# Mutating a nanobody against an NTF2 family protein

The target was a nuclear transport factor 2 (NTF2) family protein from Rhodobacterales: MTHPLPAPIAGYIEEDNAGGDTARWFAEDAEVRDEGSTHEGREAIATWKRAAHAAYDYRSAVTGVEPGAAEGQLIVTCHVTGSFPGGEVMLRYRFTLDDGLIARLEIAP

The starting binder was a nanobody (VHH): EVQLVESGGGLVQTGDSLRLSCAASGSLSSFDVSAWFRQAPGKQRELVARVRLGGVIDYADFAKVRFTISRDTAKQTVYLQMSSLRPEDTAVYYCAVFRSFSVYWGQGTQVTVSS

The two are predicted to dock like this:
């Protein structure tokens, strides 16, 4: 790994893999964009994560960390495995941090 | 975008049966998972049952005996057959479909089970 993970990102990934409370790592008004869906605020984000785990039984492993184009932005590449067609996929997570929390997360292949 | 419309909810008595329907505006076979969730007042939304691509079905423990999920790909509809209903089944029931980790929700249908 060429770039350390800031605490809120590392905490989010750890909690997500444990099926725990992921929303606490996000700002209260944070936004997640996941292809065709947008989830605003901690409650919507928590609902989305619980639903995704219920649907896919997935786990993420970080394989790369790069700075993003904007200040406060990181691109994290994850190898995701789970109960879905193909059993694995590589996803790119674009995190925007603000005041020690995740303000925005954009997920794309 | 897909739109999901749930129907079939209502007020029923303990022991009754109820069939929920979820009509999709697009092809259900284009989604990895079709599912029913429910949310009781003050509680978190929870899985009731799911149908994965390939036809694999899983149920929450509370639903295994009393509920049946099915899918009619010709009608683009997901069903939840509920039997032996109890007051603790009172909740808003949501249809959901998943593609590439994206979830698409319906607006929900209320099920109220009186004693």
């Amino acid at each position: 790994m060429t770039h350390p993970l800031p605490a809120p990102i590392a905490g989010y990934i750890e909690e997500d893999n444990a099926g725990g409370d992921t929303a606490r790592w996000f700002a209260e008004d944070a936004e997640v964009r996941d292809e065709g869906s947008t989830h605003e605020g901690r409650e919507a984000i928590a609902t989305w994560k619980r639903a995704a785990h219920a649907a896919y039984d997935y786990r993420s492993a970080v394989t790369g960390v790069e700075p993003g184009a904007a200040e406060g932005q990181l691109i994290v590449t994850c190898h995701v495995t789970g109960s879905f067609p193909g059993g694995e996929v590589m996803l790119r997570y674009r995190f925007t941090l603000d005041d020690g929390l995740i303000a925005r997360l954009e997920i794309a292949p | 975008e897909v739109q999901l419309v749930e129907s079939g909810g209502g007020l029923v008595q303990t022991g009754d049966s109820l069939r929920l329907s979820c009509a999709a505006s697009g092809s259900l076979s284009s989604f990895d998972v079709s599912a029913w969730f429910r949310q009781a007042p003050g509680k978190q939304r929870e899985l009731v049952a799911r149908v994965r691509l390939g036809g694999v079905i899983d149920y929450a423990d509370f639903a295994k005996v009393r509920f049946t999920i099915s899918r009619d790909t010709a009608k683009q509809t997901v069903y939840l057959q509920m039997s032996s209903l109890r007051p603790e089944d009172t909740a808003v029931y949501y249809c959901a479909v998943f593609r590439s980790f994206s979830v698409y929700w319906g607006q929900g249908t209320q099920v109220t089970v009186s004693s």

Residues are numbered sequentially along each chain, not by an antibody scheme. All structures and binding changes here were computed, and none was measured experimentally.

The site included a helix carrying target W48, A51, A54 and A55, the adjoining Y56, and a hydrophobic cluster around target Y58, V80 and L91. The nanobody's framework lay along the helix, its CDR1 loop met target Y56 and P85, and its CDR3 loop reached into the cluster. Each round mutated the working design, the best binder up to that point.

## Round 1: Y104S

Binder Y104, in CDR3, only grazed target S37. With serine there, the nanobody was predicted to bind more tightly, and Y104S was kept. Serine made equally little contact, so its own interactions do not explain the gain. Removing the ring may have let CDR3 settle, since binder S100 gained a backbone hydrogen bond to target Y56.

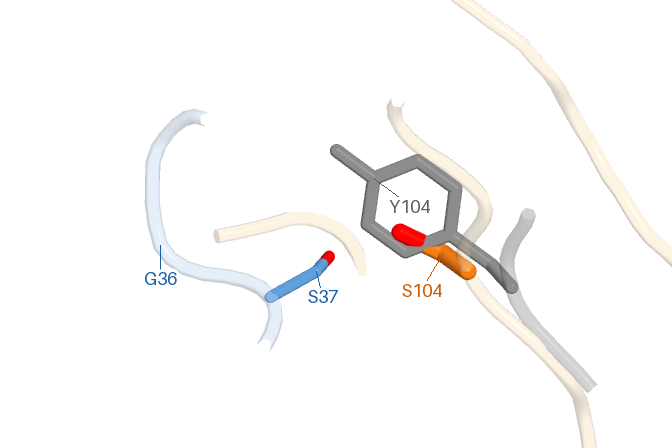
Y104S beside target G36 and S37, with the old side chain gray, the new one orange and target residues blue. Only one of the repeated predictions is pictured each time, with dashes for its possible hydrogen bonds; the discussion ignores those that don't recur across predictions.

## Round 2: F98L, F101Y and S104G

Binder F98 rested against target A51, A55 and Y56, F101 sat in the hydrophobic cluster, and S104 skimmed target S37. The combination was predicted to be very harmful and was dropped. No reliable complex emerged. Burying a tyrosine hydroxyl or loosening the loop with glycine could be costly, but neither was tested alone.

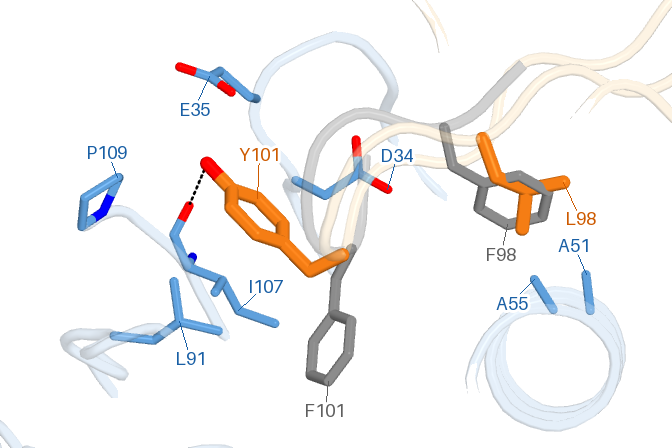
F101Y and F98L with target A51, A55, L91 and I107.

## Round 3: S100L

Binder S100 held target Y56 through a backbone hydrogen bond. Leucine was predicted to be helpful and joined the working design. It preserved that bond and reached target V89 and P109, probably covering nonpolar surface that serine was too small to bury.

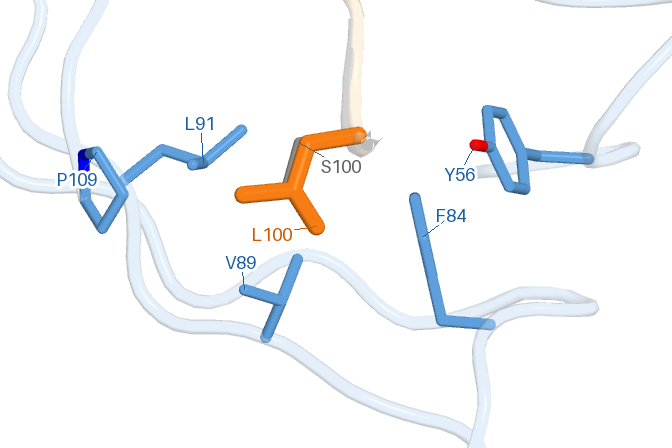
S100L among target Y56, V89 and P109.

## Round 4: V33T

In CDR1, binder V33 lay against target A55 and Y56. The threonine variant was predicted to bind much more weakly and was discarded. T33 lost target A55 and hardly reached Y56. Threonine has nearly valine's shape but trades a methyl for a hydroxyl, suggesting that this patch favors a nonpolar partner.

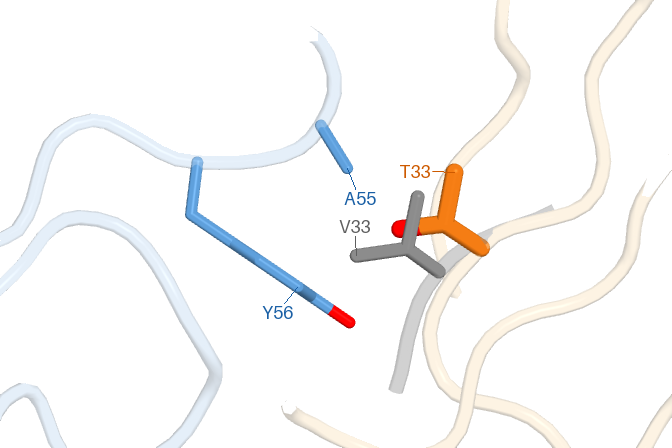
V33T next to target A55 and Y56.

## Round 5: I57A, F98L and S102L

Binder I57 had no persistent target contact, F98 covered target A51, A55 and Y56, and S102 touched target D34 and hydrogen-bonded to the E35 backbone. Predicted binding tightened, and all three mutations were carried forward.

L98 retained phenylalanine's partners and added a backbone hydrogen bond to target Y56. L102 lay against target D34 and E35, its backbone bonding to D34, while A57 stayed out of contact. Binder R99 also gained a salt bridge to target E35. CDR3 seemingly fitted better, though this round could not apportion the credit.

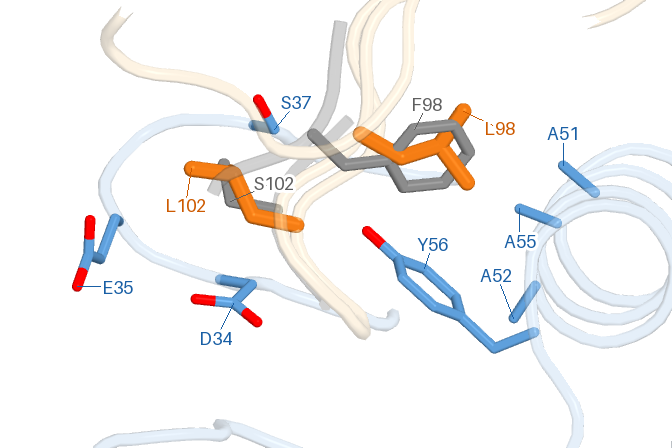
F98L and S102L with target D34, E35, A51, A55 and Y56.

## Round 6: L98F

This reversal replaced binder L98, which touched target A51, A55 and Y56 and made a backbone bond to Y56. Much weaker binding was predicted, so leucine stayed. Phenylalanine touched the same residues but lost the bond, and binder F101 and V103 lost contact with target V80 and W48, respectively. The bulkier ring probably displaced the loop.

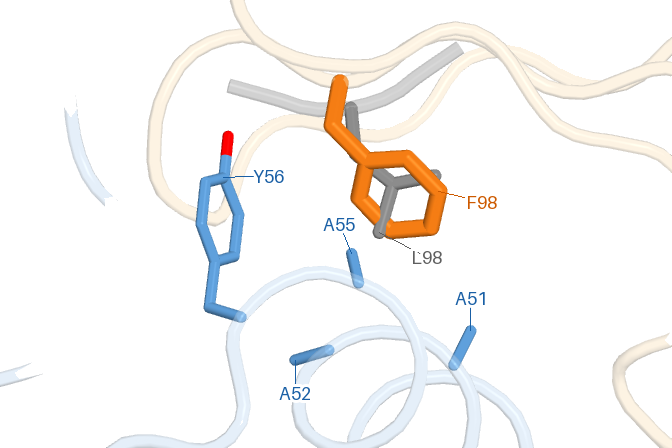
L98F against target A51, A52, A55 and Y56.

## Round 7: D32T, R99P and L102V

Binder D32 hydrogen-bonded to target Y56 and touched P85, R99 paired with target E35, and L102 lay along target D34 and E35. Together the mutations were predicted to be severely harmful and were rejected. The binder had no dependable placement. Proline might have distorted CDR3, or threonine failed to replace aspartate's bond, but these effects could not be separated.

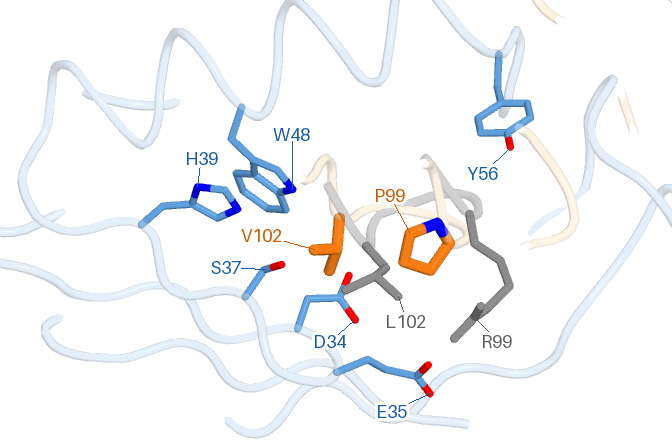
L102V and R99P near target D34, E35 and Y56.

## Round 8: L100N, F101L and S104D

By now binder L100 touched target Y56 and F84, F101 contacted target A52, Y58, V80, L91 and I107, and S104 hydrogen-bonded to target S37. The set was predicted to be harmless but no improvement, and was not adopted.

N100 and L101 kept their backbone bonds to target Y56 and W48, and D104 still bonded to target S37. L101 found target Y56, Y58, F84, L91 and Y93. Preserved bonds and a repacked cluster may explain the tolerance, although gains and losses could have cancelled.

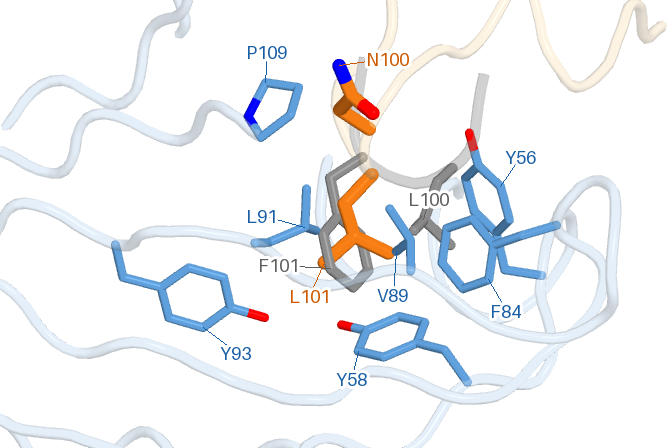
F101L and L100N among target Y56, Y58, F84, L91 and Y93.

## Round 9: V33Y, L100W and V103Y

Binder V33 touched target A55 and Y56, L100 touched target Y56 and F84, and V103 touched target W48 and A51. With three aromatics substituted, predicted binding fell sharply, and none was retained. The complex could not be modelled with confidence. Crowding is plausible, since every side chain grew.

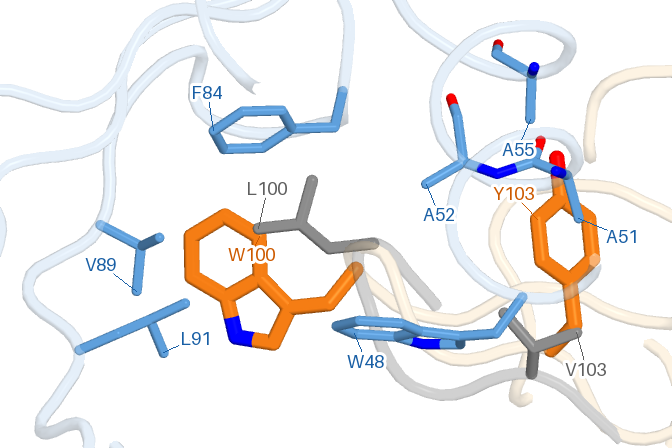
L100W and V103Y, laid onto the earlier design's pose, with target W48, A51 and F84.

## Round 10: D32L, V33N and L100W

Binder D32, V33 and L100 all contacted target Y56, and respectively P85, A55 and F84. This variant was predicted to bind far more weakly and was set aside. Its position on the target was uncertain. Asparagine may have repeated the polarity problem suggested by V33T, so tryptophan cannot be singled out.

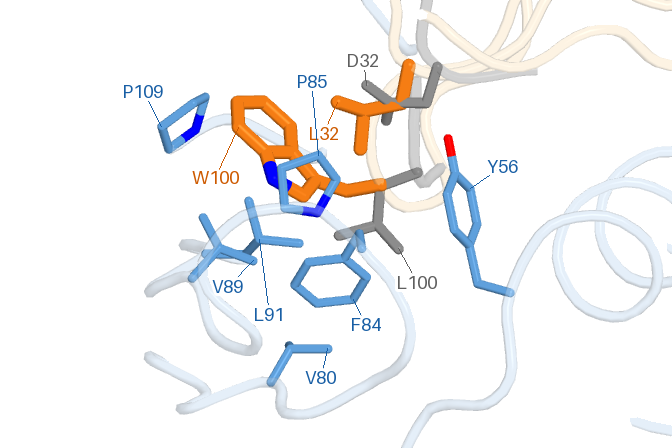
L100W and D32L around target Y56, F84 and P85.

## Round 11: R50L

In CDR2, binder R50 hydrogen-bonded to the backbone of target A54 and A55. Leucine was predicted to tighten binding and was kept. It nestled against target A55, while binder R52 took up a bond to that residue's backbone. The likely benefit was nonpolar contact with an alanine-rich surface, with a neighbor covering part of the polar role.

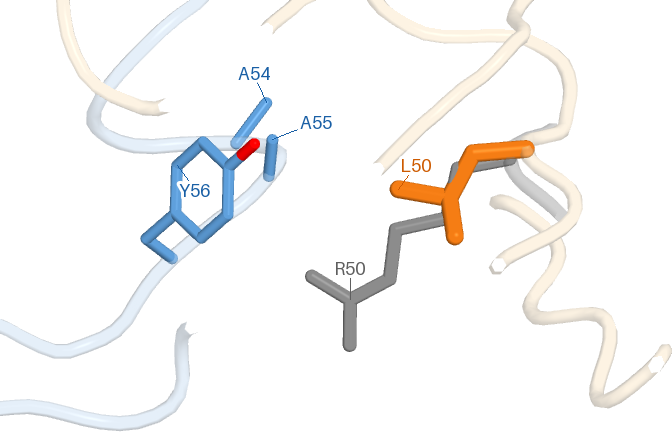
R50L beside target A54, A55 and Y56.

## Round 12: D32L

Binder D32 touched target Y56 and P85 and hydrogen-bonded to Y56. On its own, D32L was predicted to be very harmful, and aspartate remained. Leucine kept both partners but could not make the side-chain bond, and binder L98 lost its own bond to target Y56. Aspartate probably helps hold that tyrosine in position.

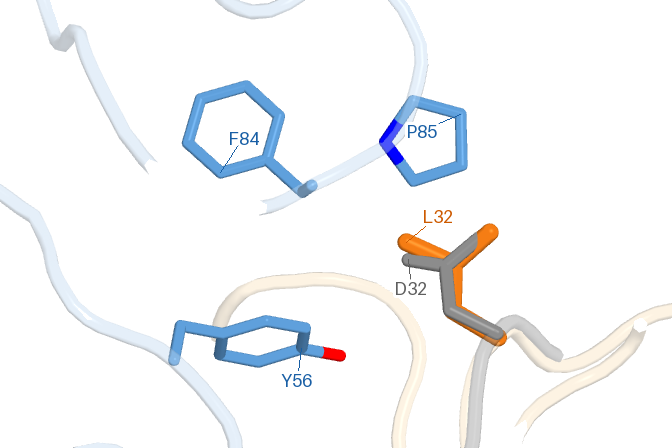
D32L with target Y56, F84 and P85.

## Round 13: R99Y

Binder R99 formed a salt bridge with target E35. Tyrosine was predicted to leave binding about the same, and the working design kept arginine. Y99 touched target P85 instead, so the salt bridge was apparently either minor or offset by the new contact.

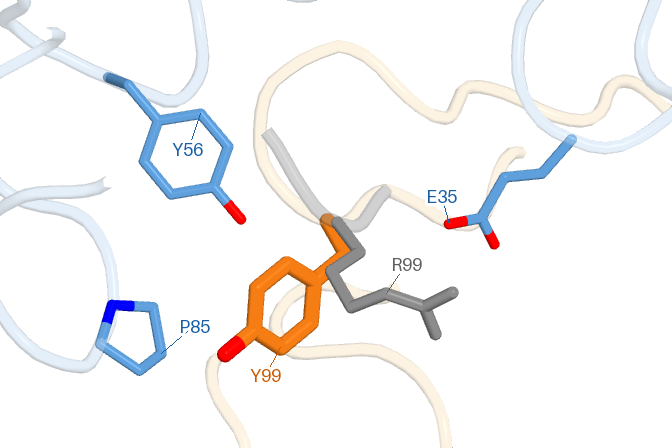
R99Y near target E35, Y56 and P85.

## Round 14: L98F

The reversal was repeated with binder L50 present and L98 touching target A51 and Y56, its backbone bonded to Y56. It was predicted to bind more weakly and was rejected, though the penalty was smaller than before. F98 reached target A55 but again lost the bond, supporting the inference that leucine seats the backbone better.

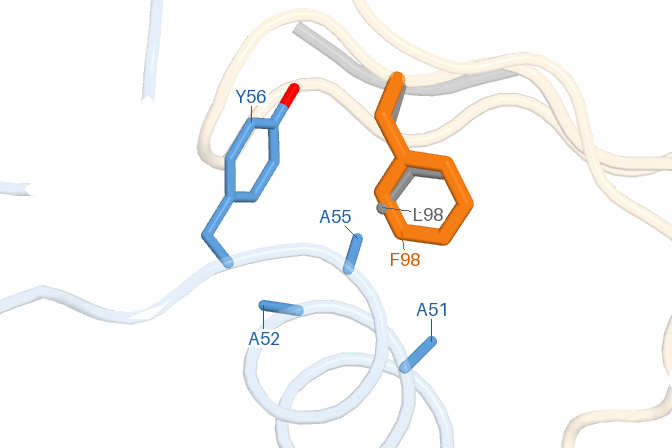
L98F with target A51, A52, A55 and Y56.

## Round 15: L98G, R99I and F101L

Binder L98 contacted target A51 and Y56, R99 paired with target E35, and F101 occupied the cluster. The prediction was for far weaker binding, and the set was dropped. No trustworthy arrangement was found. Other variants had tolerated L101 or the loss of R99, making glycine a suspect, though an unproven one.

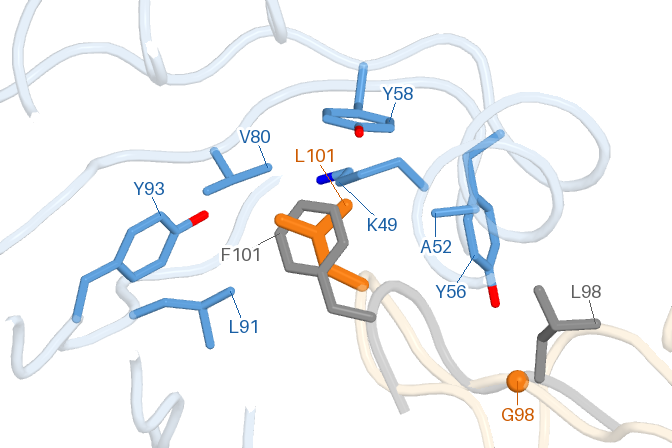
F101L and L98G among target A52, Y56, Y58 and L91.

## Round 16: F101I

Binder F101 touched target A52, Y58, V80, L91 and I107, with a backbone bond to target W48. Isoleucine was predicted to do substantial harm and was not kept. The bond survived, but of those five partners only Y58 and L91 remained. Branching next to the backbone probably kept isoleucine from filling the space as phenylalanine, or leucine in round 8, did.

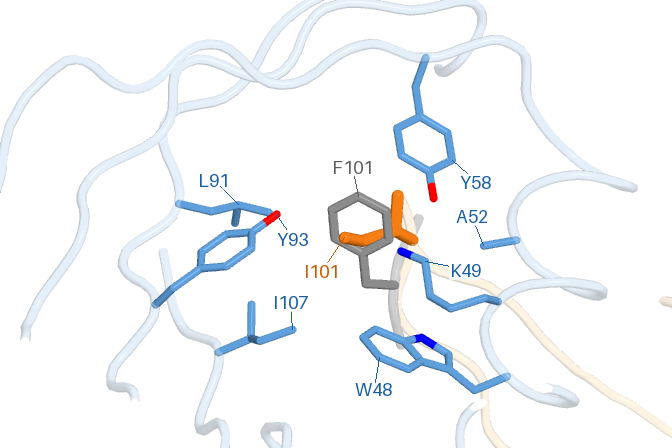
F101I with target W48, A52, Y58, L91 and I107.

## Round 17: S104T

Binder S104 hydrogen-bonded to target S37. Threonine was predicted to make essentially no difference, so serine stayed. T104 made the same bond, and its extra methyl apparently added nothing.

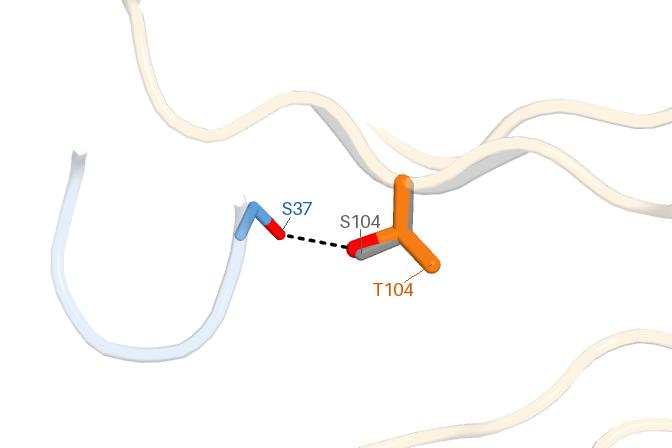
S104T beside target S37.

## The resulting design

The best design, from round 11, carried R50L, I57A, F98L, S100L, S102L and Y104S: EVQLVESGGGLVQTGDSLRLSCAASGSLSSFDVSAWFRQAPGKQRELVALVRLGGVADYADFAKVRFTISRDTAKQTVYLQMSSLRPEDTAVYYCAVLRLFLVSWGQGTQVTVSS

It was predicted to bind far more tightly than the starting nanobody, with a confidently modelled interface.

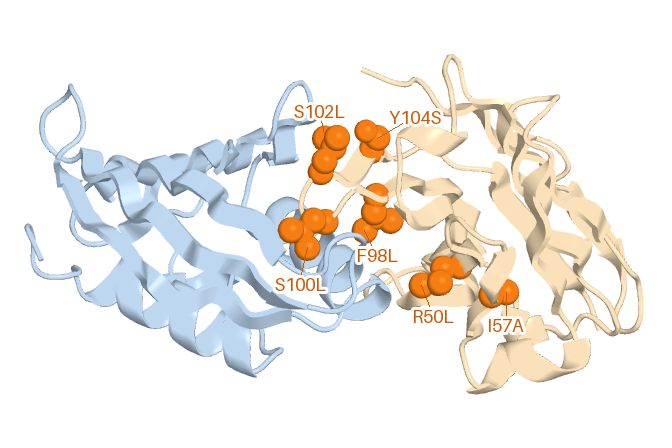
The final complex, with the target pale blue, the binder pale orange and side chains differing from the start as orange spheres.

## What this target wants from a binder

The predictions favor a binder organized around target Y56: aspartate at binder position 32 to hydrogen-bond to it, valine at 33 against it, and leucine at 98 with its backbone bonded to it. Phenylalanine at 101 suits the hydrophobic cluster, with leucine tolerated in one combination.

Leucine is also favored over serine at binder position 100 and over arginine at 50, where it meets target A55. L102 belongs to the best design but was never tested alone. Position 104 favors a small polar side chain near target S37, while 99 accepts arginine or tyrosine.

The predictions argue against leucine at 32, a polar residue at 33, phenylalanine at 98 and isoleucine at 101. Glycine, proline and added aromatic bulk in CDR3 also warrant caution, although that evidence comes largely from combined mutations.